User: What is the target, and where does the binder sit?

Advisor: The target is a bacterial thioredoxin, a small redox protein. An antibody Fv is modelled over its active-site cysteine region and the neighboring loops. All structures and outcomes here are computed predictions, untested by experiment.

User: Here are the sequences.

Target: MAVEYTDANFKEKVLDSEKLTMVDFWAEWCGPCRAIGPVVEELSKEYNGSVNIGKVNVDQNPQLSINYGITSIPAIIFVKGGKVVDKLVGAQPKSNFVKKIEALK

Starting Fv: VH: QVQLVQSGAEVKKPGASVKVSCKASGYTFDFFLMHWVRQAPGQGLEWMGRIDLQSGSPKYAPRLQDRVTMTRDTSTSTVYMELSSLRSEDTAVYYCARDDSGSPDYWGQGTTVTVSS VL: DVVMTQSPLSLPVTLGQPASISCKSSQSLRTGIGKSLLNWFQQRPGQSPRRLIYWASKRASGVPDRFSGSGSGTDFTLKISRVEAEDVGVYYCMQSTPDPPTFGQGTRLEIK

Structure prediction before any mutation:
């Protein structure tokens, strides 16, 4: 299950983690964001235990959007060692997410 | 190119139903939402609802939710809007409009529905 | 529901002069990414609506640069720097979130 990341839990669950974390920034009004949601859920099950995979609702967590310069969605960031190591913007096929995860994990 | 082509004009009696189609081409159908918007003669635009084309999940305007059904057929890239229990007040031009990230970007040509005795 | 209020409702303009249309929302349209989901549409006589502006200020592809949008939160403006004959029609603002989406009443632009 994709983890829900918030302004309150992001440090503990993402920044302090040793694992690669994939973070999906989304909103309910964003059609393309909802189109990739099932892909993110599939990946969270497939990588359970090896890669952290979760989502940020930008309307509920505006501080995270500001902190990471998210001005367009869907946006996915990859975090490792407390640092953003890559980013994808826009709807992408599942294979592109897999390529990034495998390259970065 | 993105195109939305709607079915032809309809004349209906009060109490009947109408089903309007909107066939999409030129893009990946599943990635978008589709709105339905109507315009009575000489009036402004009224949002009727939308459907998420990936899930098939609709959301309807509260005023219409008891009478409207929106569906889609992904194999033909077609969206449908059915309005039941028609009244003379339902006489309008009905538009489909594709939504991309909170913005209706392409509109169909419109379908005139006339409800008269 | 969010109420969208346009002014003026009727806008006679001399060819070549600027035009300005106001749209006010009853609550903020600002999202968590700092964008306001406010759209402007043009409907020429007998035609479907055509998108002009999205996200308050982004001009849609193929829209002349004499059209511009501005504003955020609750107050929005569509401007036409120099009105041309083809600009005759009705202009609508629309908000896309929160649900349900709602339109302004429309502003009829005419050449006087």
């Amino acid at each position: 299950m994709a983890v829900e990341y918030t302004d309150a839990n992001f440090k503990e669950k993402v920044l302090d983690s040793e694992k690669l974390t994939m973070v999906d920034f989304w909103a309910e009004w964003c059609g393309p964001c909802r189109a990739i949601g099932p892909v993110v859920e599939e990946l969270s099950k497939e990588y359970n235990g090896s890669v952290n995979i979760g989502k940020v609702n930008v309307d509920q967590n505006p501080q995270l959007s500001i902190n990471y310069g998210i001005t367009s969605i869907p946006a996915i960031i990859f975090v490792k060692g407390g640092k953003v190591v890559d980013k994808l913007v826009g709807a992408q096929p599942k294979s592109n997410f897999v390529k990034k995860i495998e390259a970065l994990k | 190119q993105v195109q939305l082509v709607q079915s032809g004009a309809e004349v209906k009696k009060p109490g009947a139903s109408v089903k309007v189609s909107c066939k999409a081409s030129g893009y990946t159908f599943d990635f978008f939402l589709m709105h339905w918007v109507r315009q009575a003669p000489g009036q402004g635009l009224e949002w009727m609802g939308r459907i998420d084309l990936q899930s098939g999940s609709p959301k309807y305007a509260p005023r219409l939710q008891d009478r409207v059904t929106m569906t889609r057929d992904t194999s033909t890239s077609t969206v449908y809007m059915e309005l039941s229990s028609l009244r003379s007040e339902d006489t309008a031009v009905y538009y489909c409009a594709r939504d991309d990230s909170g913005s209706p970007d392409y509109w169909g040509q419109g379908t005139t529905v006339t409800v008269s005795s | 529901d969010v109420v969208m209020t346009q002014s003026p409702l009727s806008l006679p303009v001399t060819l070549g002069q600027p035009a300005s249309i106001s749209c006010k929302s009853s609550q903020s349209l600002r999202t968590g990414i700092g964008k306001s989901l406010l759209n402007w549409f043009q409907q020429r006589p007998g035609q479907s609506p055509r998108r002009l502006i999205y996200w308050a200020s982004k001009r849609a592809s193929g829209v002349p640069d004499r059209f511009s949008g501005s504003g955020s939160g609750t107050d929005f403006t569509l401007k036409i720097s120099r009105v041309e004959a083809e600009d005759v029609g009705v202009y609508y603002c629309m908000q896309s979130t929160p649900d349900p989406p709602t339109f302004g009443q429309g502003t009829r632009l005419e050449i006087k």

What forms the starting interface?

Advisor: HC and LC mark the binder's heavy and light chains, each numbered sequentially; residues without a chain label are the target's. In CDR-L1, LC T31 and LC L37 rest against W29, LC G32 makes a backbone hydrogen bond to D59, and LC I33 nestles among W29, V58, I70, T71 and I73. HC G102 and W29 share a backbone hydrogen bond. HC L33 lies against R34, which forms a salt bridge with HC D52. Each variant is compared with the incumbent, the best design so far.

User: HC D100 grazes P32, HC S101 skims W29 through P32, and LC T97 leans on W29. What about HC D100->V/HC S101->Y/LC T97->K?

Advisor: Predicted binding is stronger, making this the incumbent. HC V100 gains a backbone hydrogen bond with G31 and presses on P32, as does HC F31. HC Y101 covers C30 and P32, while LC K97 just reaches D59. Covering the nonpolar proline may help, but no edit is isolated.

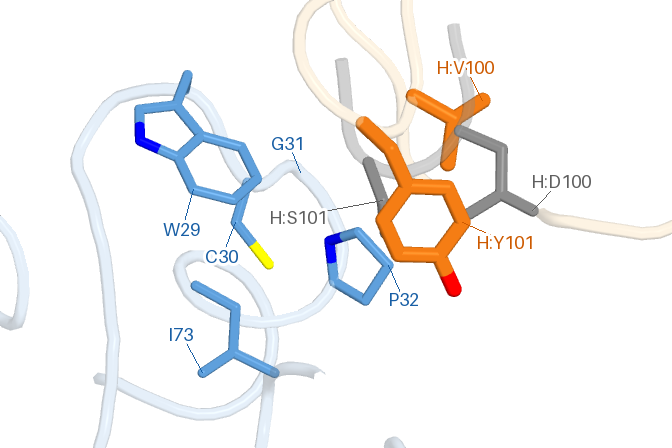
HC S101->Y/HC D100->V beside W29, C30, G31 and P32, with old side chains gray, new ones orange and target residues blue. Only one of the repeated predictions is pictured each time, with dashes for its possible hydrogen bonds; some don't hold up in repeat predictions, and the text doesn't count them.

User: HC Q54 lies against A35, and LC T31 against W29. How does HC Q54->L/LC T31->A fare?

Advisor: It comes out behind in the prediction. HC L54 only brushes R34 and A35, LC A31 still meets W29, and HC F31 leaves P32. Looser packing is a plausible cause.

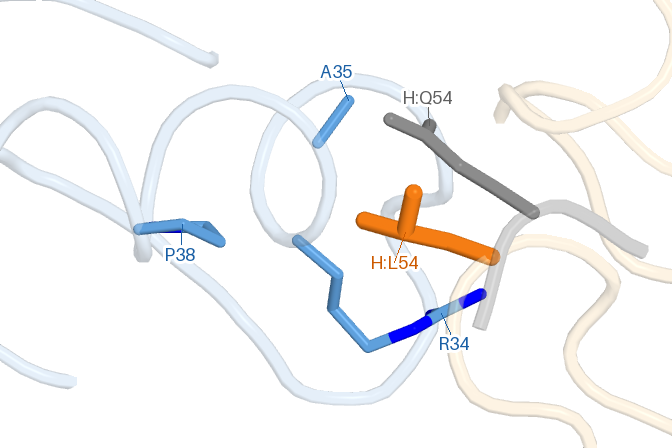
HC Q54->L near R34, A35 and P38.

User: And HC F32->L, where the phenylalanine has no consistent target contact?

Advisor: Predicted binding is about the same, so the incumbent stays. The leucine finds no lasting partner either, which probably explains the indifference.

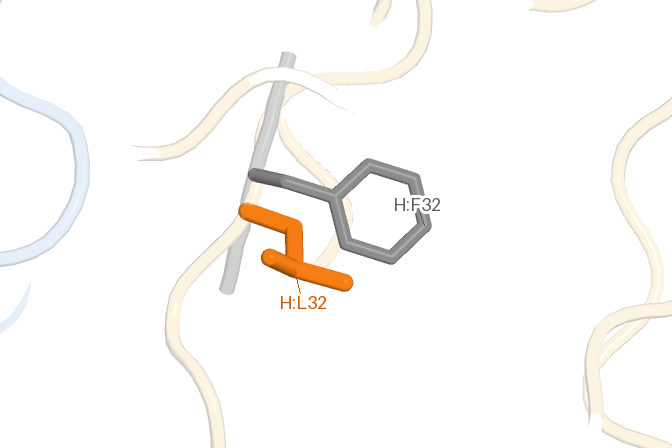
HC F32->L, with no target residue near enough to draw.

User: What of HC D52->E/LC T31->S/LC G32->W, at the contacts with R34, W29 and D59 respectively?

Advisor: The calculation strongly disfavors it and gives no reliable binding pose. Tryptophan may crowd the glycine's loop, or the longer glutamate may misplace the salt bridge.

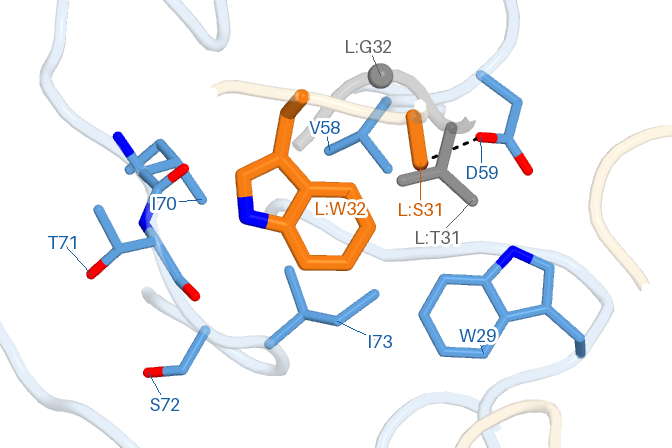
LC G32->W/LC T31->S near W29, V58 and D59.

User: HC L33 rests on R34. What does HC L33->A do?

Advisor: It comes out ahead in the prediction and becomes the incumbent. Alanine hardly reaches R34, HC F31 leaves P32, and HC V100 loses both its G31 hydrogen bond and its P32 packing. These losses do not explain the gain, though relief of crowding near R34 is conceivable.

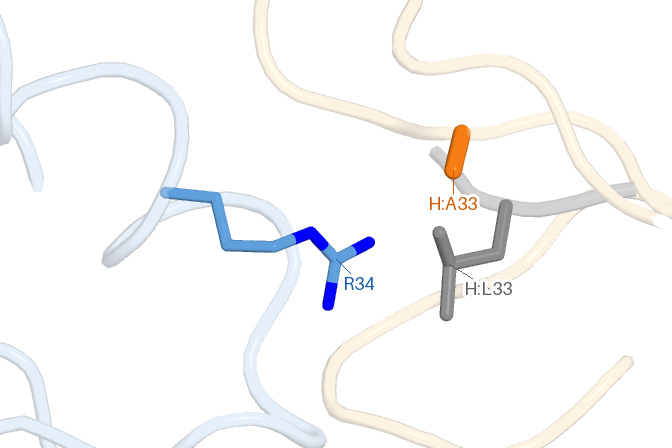
HC L33->A beside R34.

User: LC I33 now sits among W29, V58, I70 and T71. What happens with LC I33->S?

Advisor: Predicted binding is far weaker, and the Fv cannot be placed with confidence. A small polar serine probably leaves this largely hydrophobic patch unfilled.

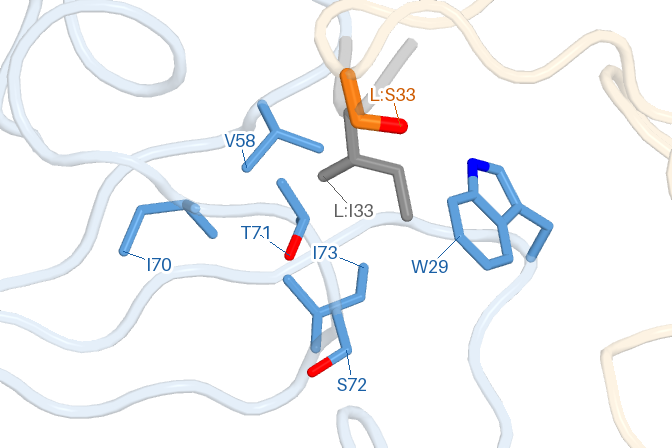
LC I33->S overlaid on the incumbent's pose, near W29, V58, I70 and T71.

User: Consider LC T31->S/LC G32->D/LC L37->G. The threonine and leucine touch W29, and the glycine bonds to D59.

Advisor: This falls far behind in the prediction, with no dependable pose. The edits could strip packing from W29 while bringing a negative charge toward D59, but their effects cannot be separated.

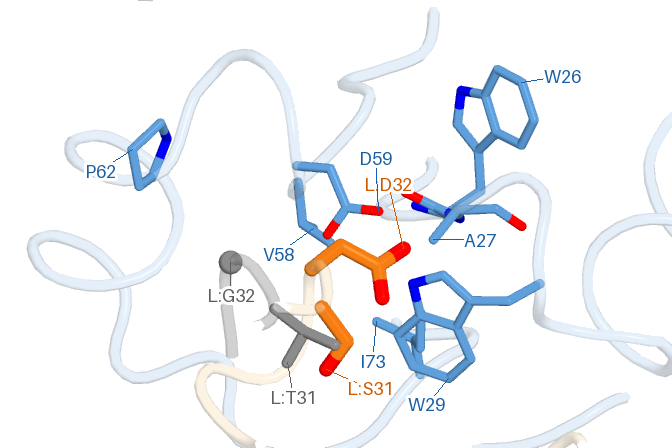
LC G32->D/LC T31->S overlaid on the incumbent's pose, near W29, V58 and D59.

User: HC R50 lies against R34 despite their like charges, and LC S96 grazes W29. How about HC R50->Q/LC S96->Y?

Advisor: It is heavily disfavored by the calculation, and its placement is uncertain. Any relief of repulsion may be outweighed by lost arginine packing or by tyrosine's bulk near W29.

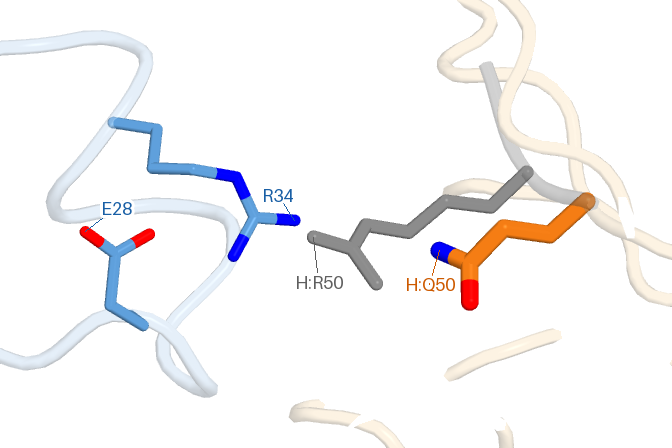
HC R50->Q near E28 and R34.

User: What about LC T31->Y alone, where threonine meets W29?

Advisor: Predicted binding is much weaker, with no trustworthy pose. The space beside W29 probably cannot take a large ring at this position.

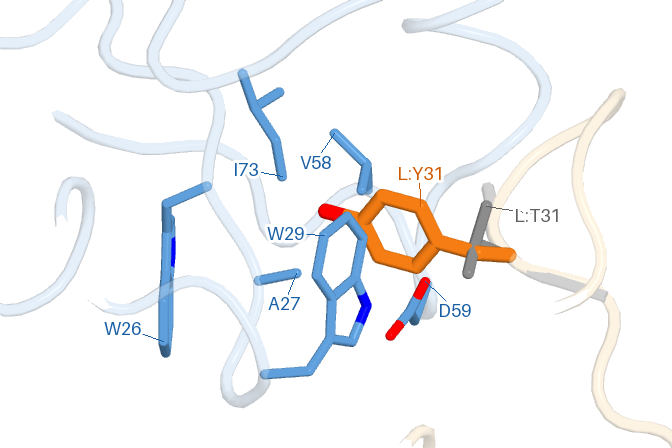
LC T31->Y overlaid on the incumbent's pose, near W26, W29 and D59.

User: LC G32 bonds to D59, while LC K97 brushes W29 and D59. How does LC G32->S/LC K97->R compare?

Advisor: The prediction puts it far behind and settles on no clear pose. Glycine allows backbone shapes that serine resists, which could matter here, although the arginine may contribute.

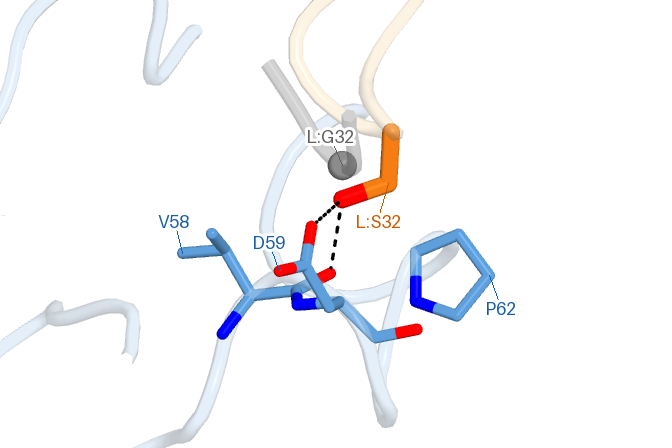
LC G32->S near V58, D59 and P62.

User: HC F31 now rests on A91, and HC R50 on R34. What follows from HC F31->Y/HC R50->S?

Advisor: Much weaker predicted binding. HC Y31 merely skims G31 and P32, and HC S50 holds no stable contact. Losing the packing at A91 and R34 is the likely cost.

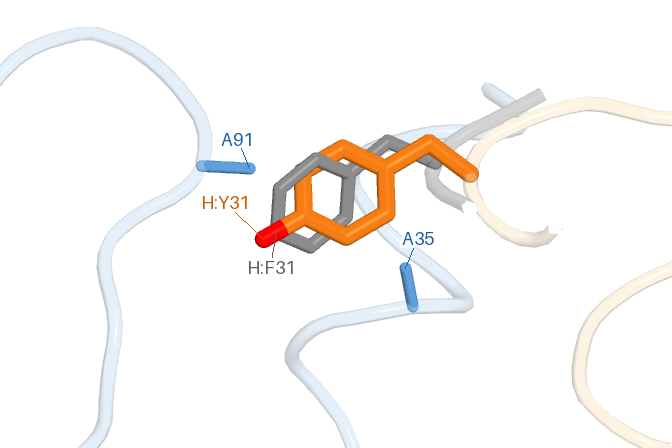
HC F31->Y near A35 and A91.

User: Take HC R50->K/LC L37->F/LC K97->N. The arginine meets R34, the leucine meets W29, and the lysine grazes W29 and D59.

Advisor: The calculation disfavors it. The Fv docks differently, with LC F37 against I66, LC N97 just reaching T71, and HC K50 lacking a regular partner. The original residues may help maintain the orientation over W29 and R34.

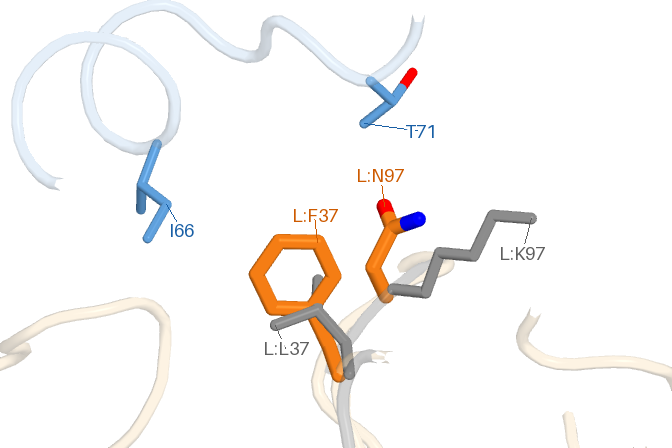
LC L37->F/LC K97->N near I66 and T71, with the incumbent overlaid on the variant's pose.

User: HC Y101 covers P32, and LC G32 bonds to D59. What about HC Y101->E/LC G32->S?

Advisor: It comes out far behind in the prediction, without a reliable pose. Both variants containing LC G32->S fare similarly, which casts suspicion on that edit without isolating it.

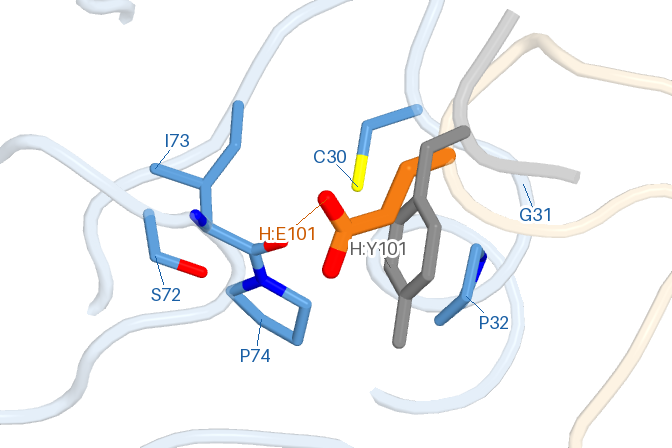
HC Y101->E near C30, P32 and I73.

User: And HC D99->Q/LC I33->L? The aspartate skims G31, and the isoleucine contacts W29, V58, I70 and T71.

Advisor: Predicted binding is far weaker, and the arrangement is unresolved. Leucine is similarly hydrophobic, so shape may matter in that patch, or HC D99 may support its own loop.

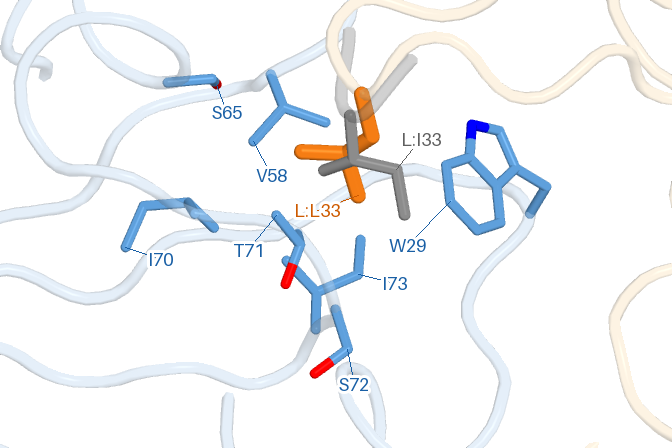
LC I33->L near W29, V58, I70 and T71.

User: HC F32 has no lasting contact, and HC Y101 lies on P32. How does HC F32->L/HC Y101->D do?

Advisor: The calculation favors it, so it becomes the incumbent. HC L32 now covers P32, and HC D101 settles against W29. HC F32->L alone made little difference in an earlier design, so perhaps the smaller aspartate, or the intervening HC L33->A, lets leucine reach the proline.

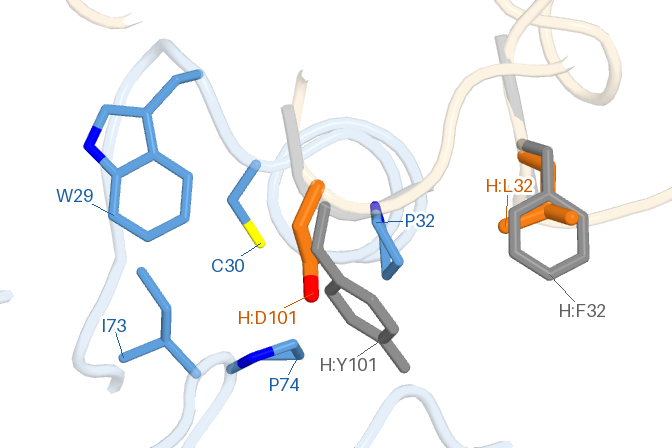
HC Y101->D/HC F32->L near W29, C30 and P32.

User: What about LC T31->S/LC I33->V/LC K97->F? The threonine meets W29, the isoleucine meets V58, I70 and T71, and the lysine brushes W29 and D59.

Advisor: It is strongly disfavored by the calculation, which cannot place it reliably. Shortening both CDR-L1 side chains may loosen their fit, though the phenylalanine could also interfere.

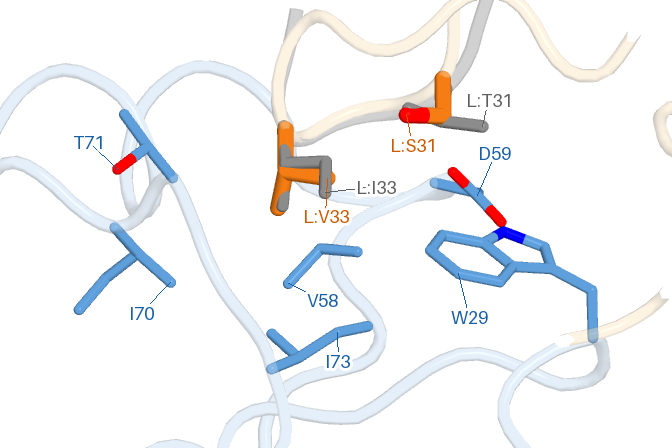
LC I33->V/LC T31->S near W29, V58, I70 and T71.

User: Which design ranks highest overall?

Advisor: The one carrying HC F32->L/HC L33->A/HC D100->V/HC S101->D/LC T97->K. Its predicted binding is far stronger than the starting design's, and its interface is modelled with confidence.

Its sequence: VH: QVQLVQSGAEVKKPGASVKVSCKASGYTFDFLAMHWVRQAPGQGLEWMGRIDLQSGSPKYAPRLQDRVTMTRDTSTSTVYMELSSLRSEDTAVYYCARDVDGSPDYWGQGTTVTVSS VL: DVVMTQSPLSLPVTLGQPASISCKSSQSLRTGIGKSLLNWFQQRPGQSPRRLIYWASKRASGVPDRFSGSGSGTDFTLKISRVEAEDVGVYYCMQSKPDPPTFGQGTRLEIK

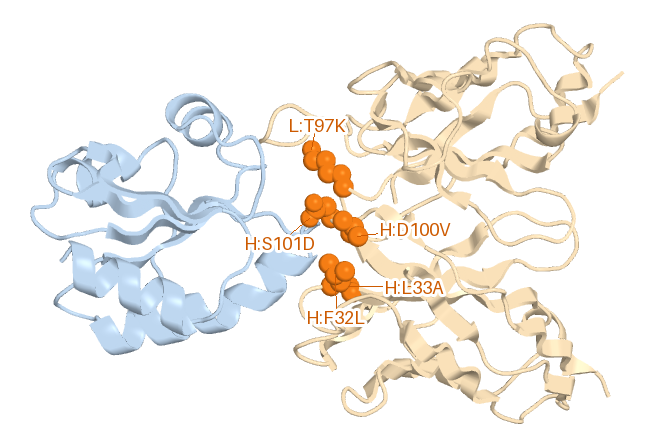
The whole final complex, with the target pale blue, the binder pale orange and side chains that differ from the start as orange spheres.

User: What does this target want from a binder?

Advisor: The predictions favor surrounding W29 with LC T31, LC L37, LC W55 and HC D101, plus a backbone hydrogen bond from HC G102. They favor the branched, hydrophobic LC I33 against V58, I70 and T71, and the flexible LC G32 bonding to D59. At R34, they favor the acidic HC D52 for a salt bridge, the long HC R50 for packing, and the small HC A33 nearby. Nonpolar HC L32 and HC F31 cover P32 and A91.

The clearest things to avoid are a small polar replacement for LC I33 and a large ring in place of LC T31, since single edits of each kind sharply weaken predicted binding. Every variant replacing LC G32, LC L37 or HC R50 is also disfavored, though always alongside other edits, so the case for keeping those is less direct.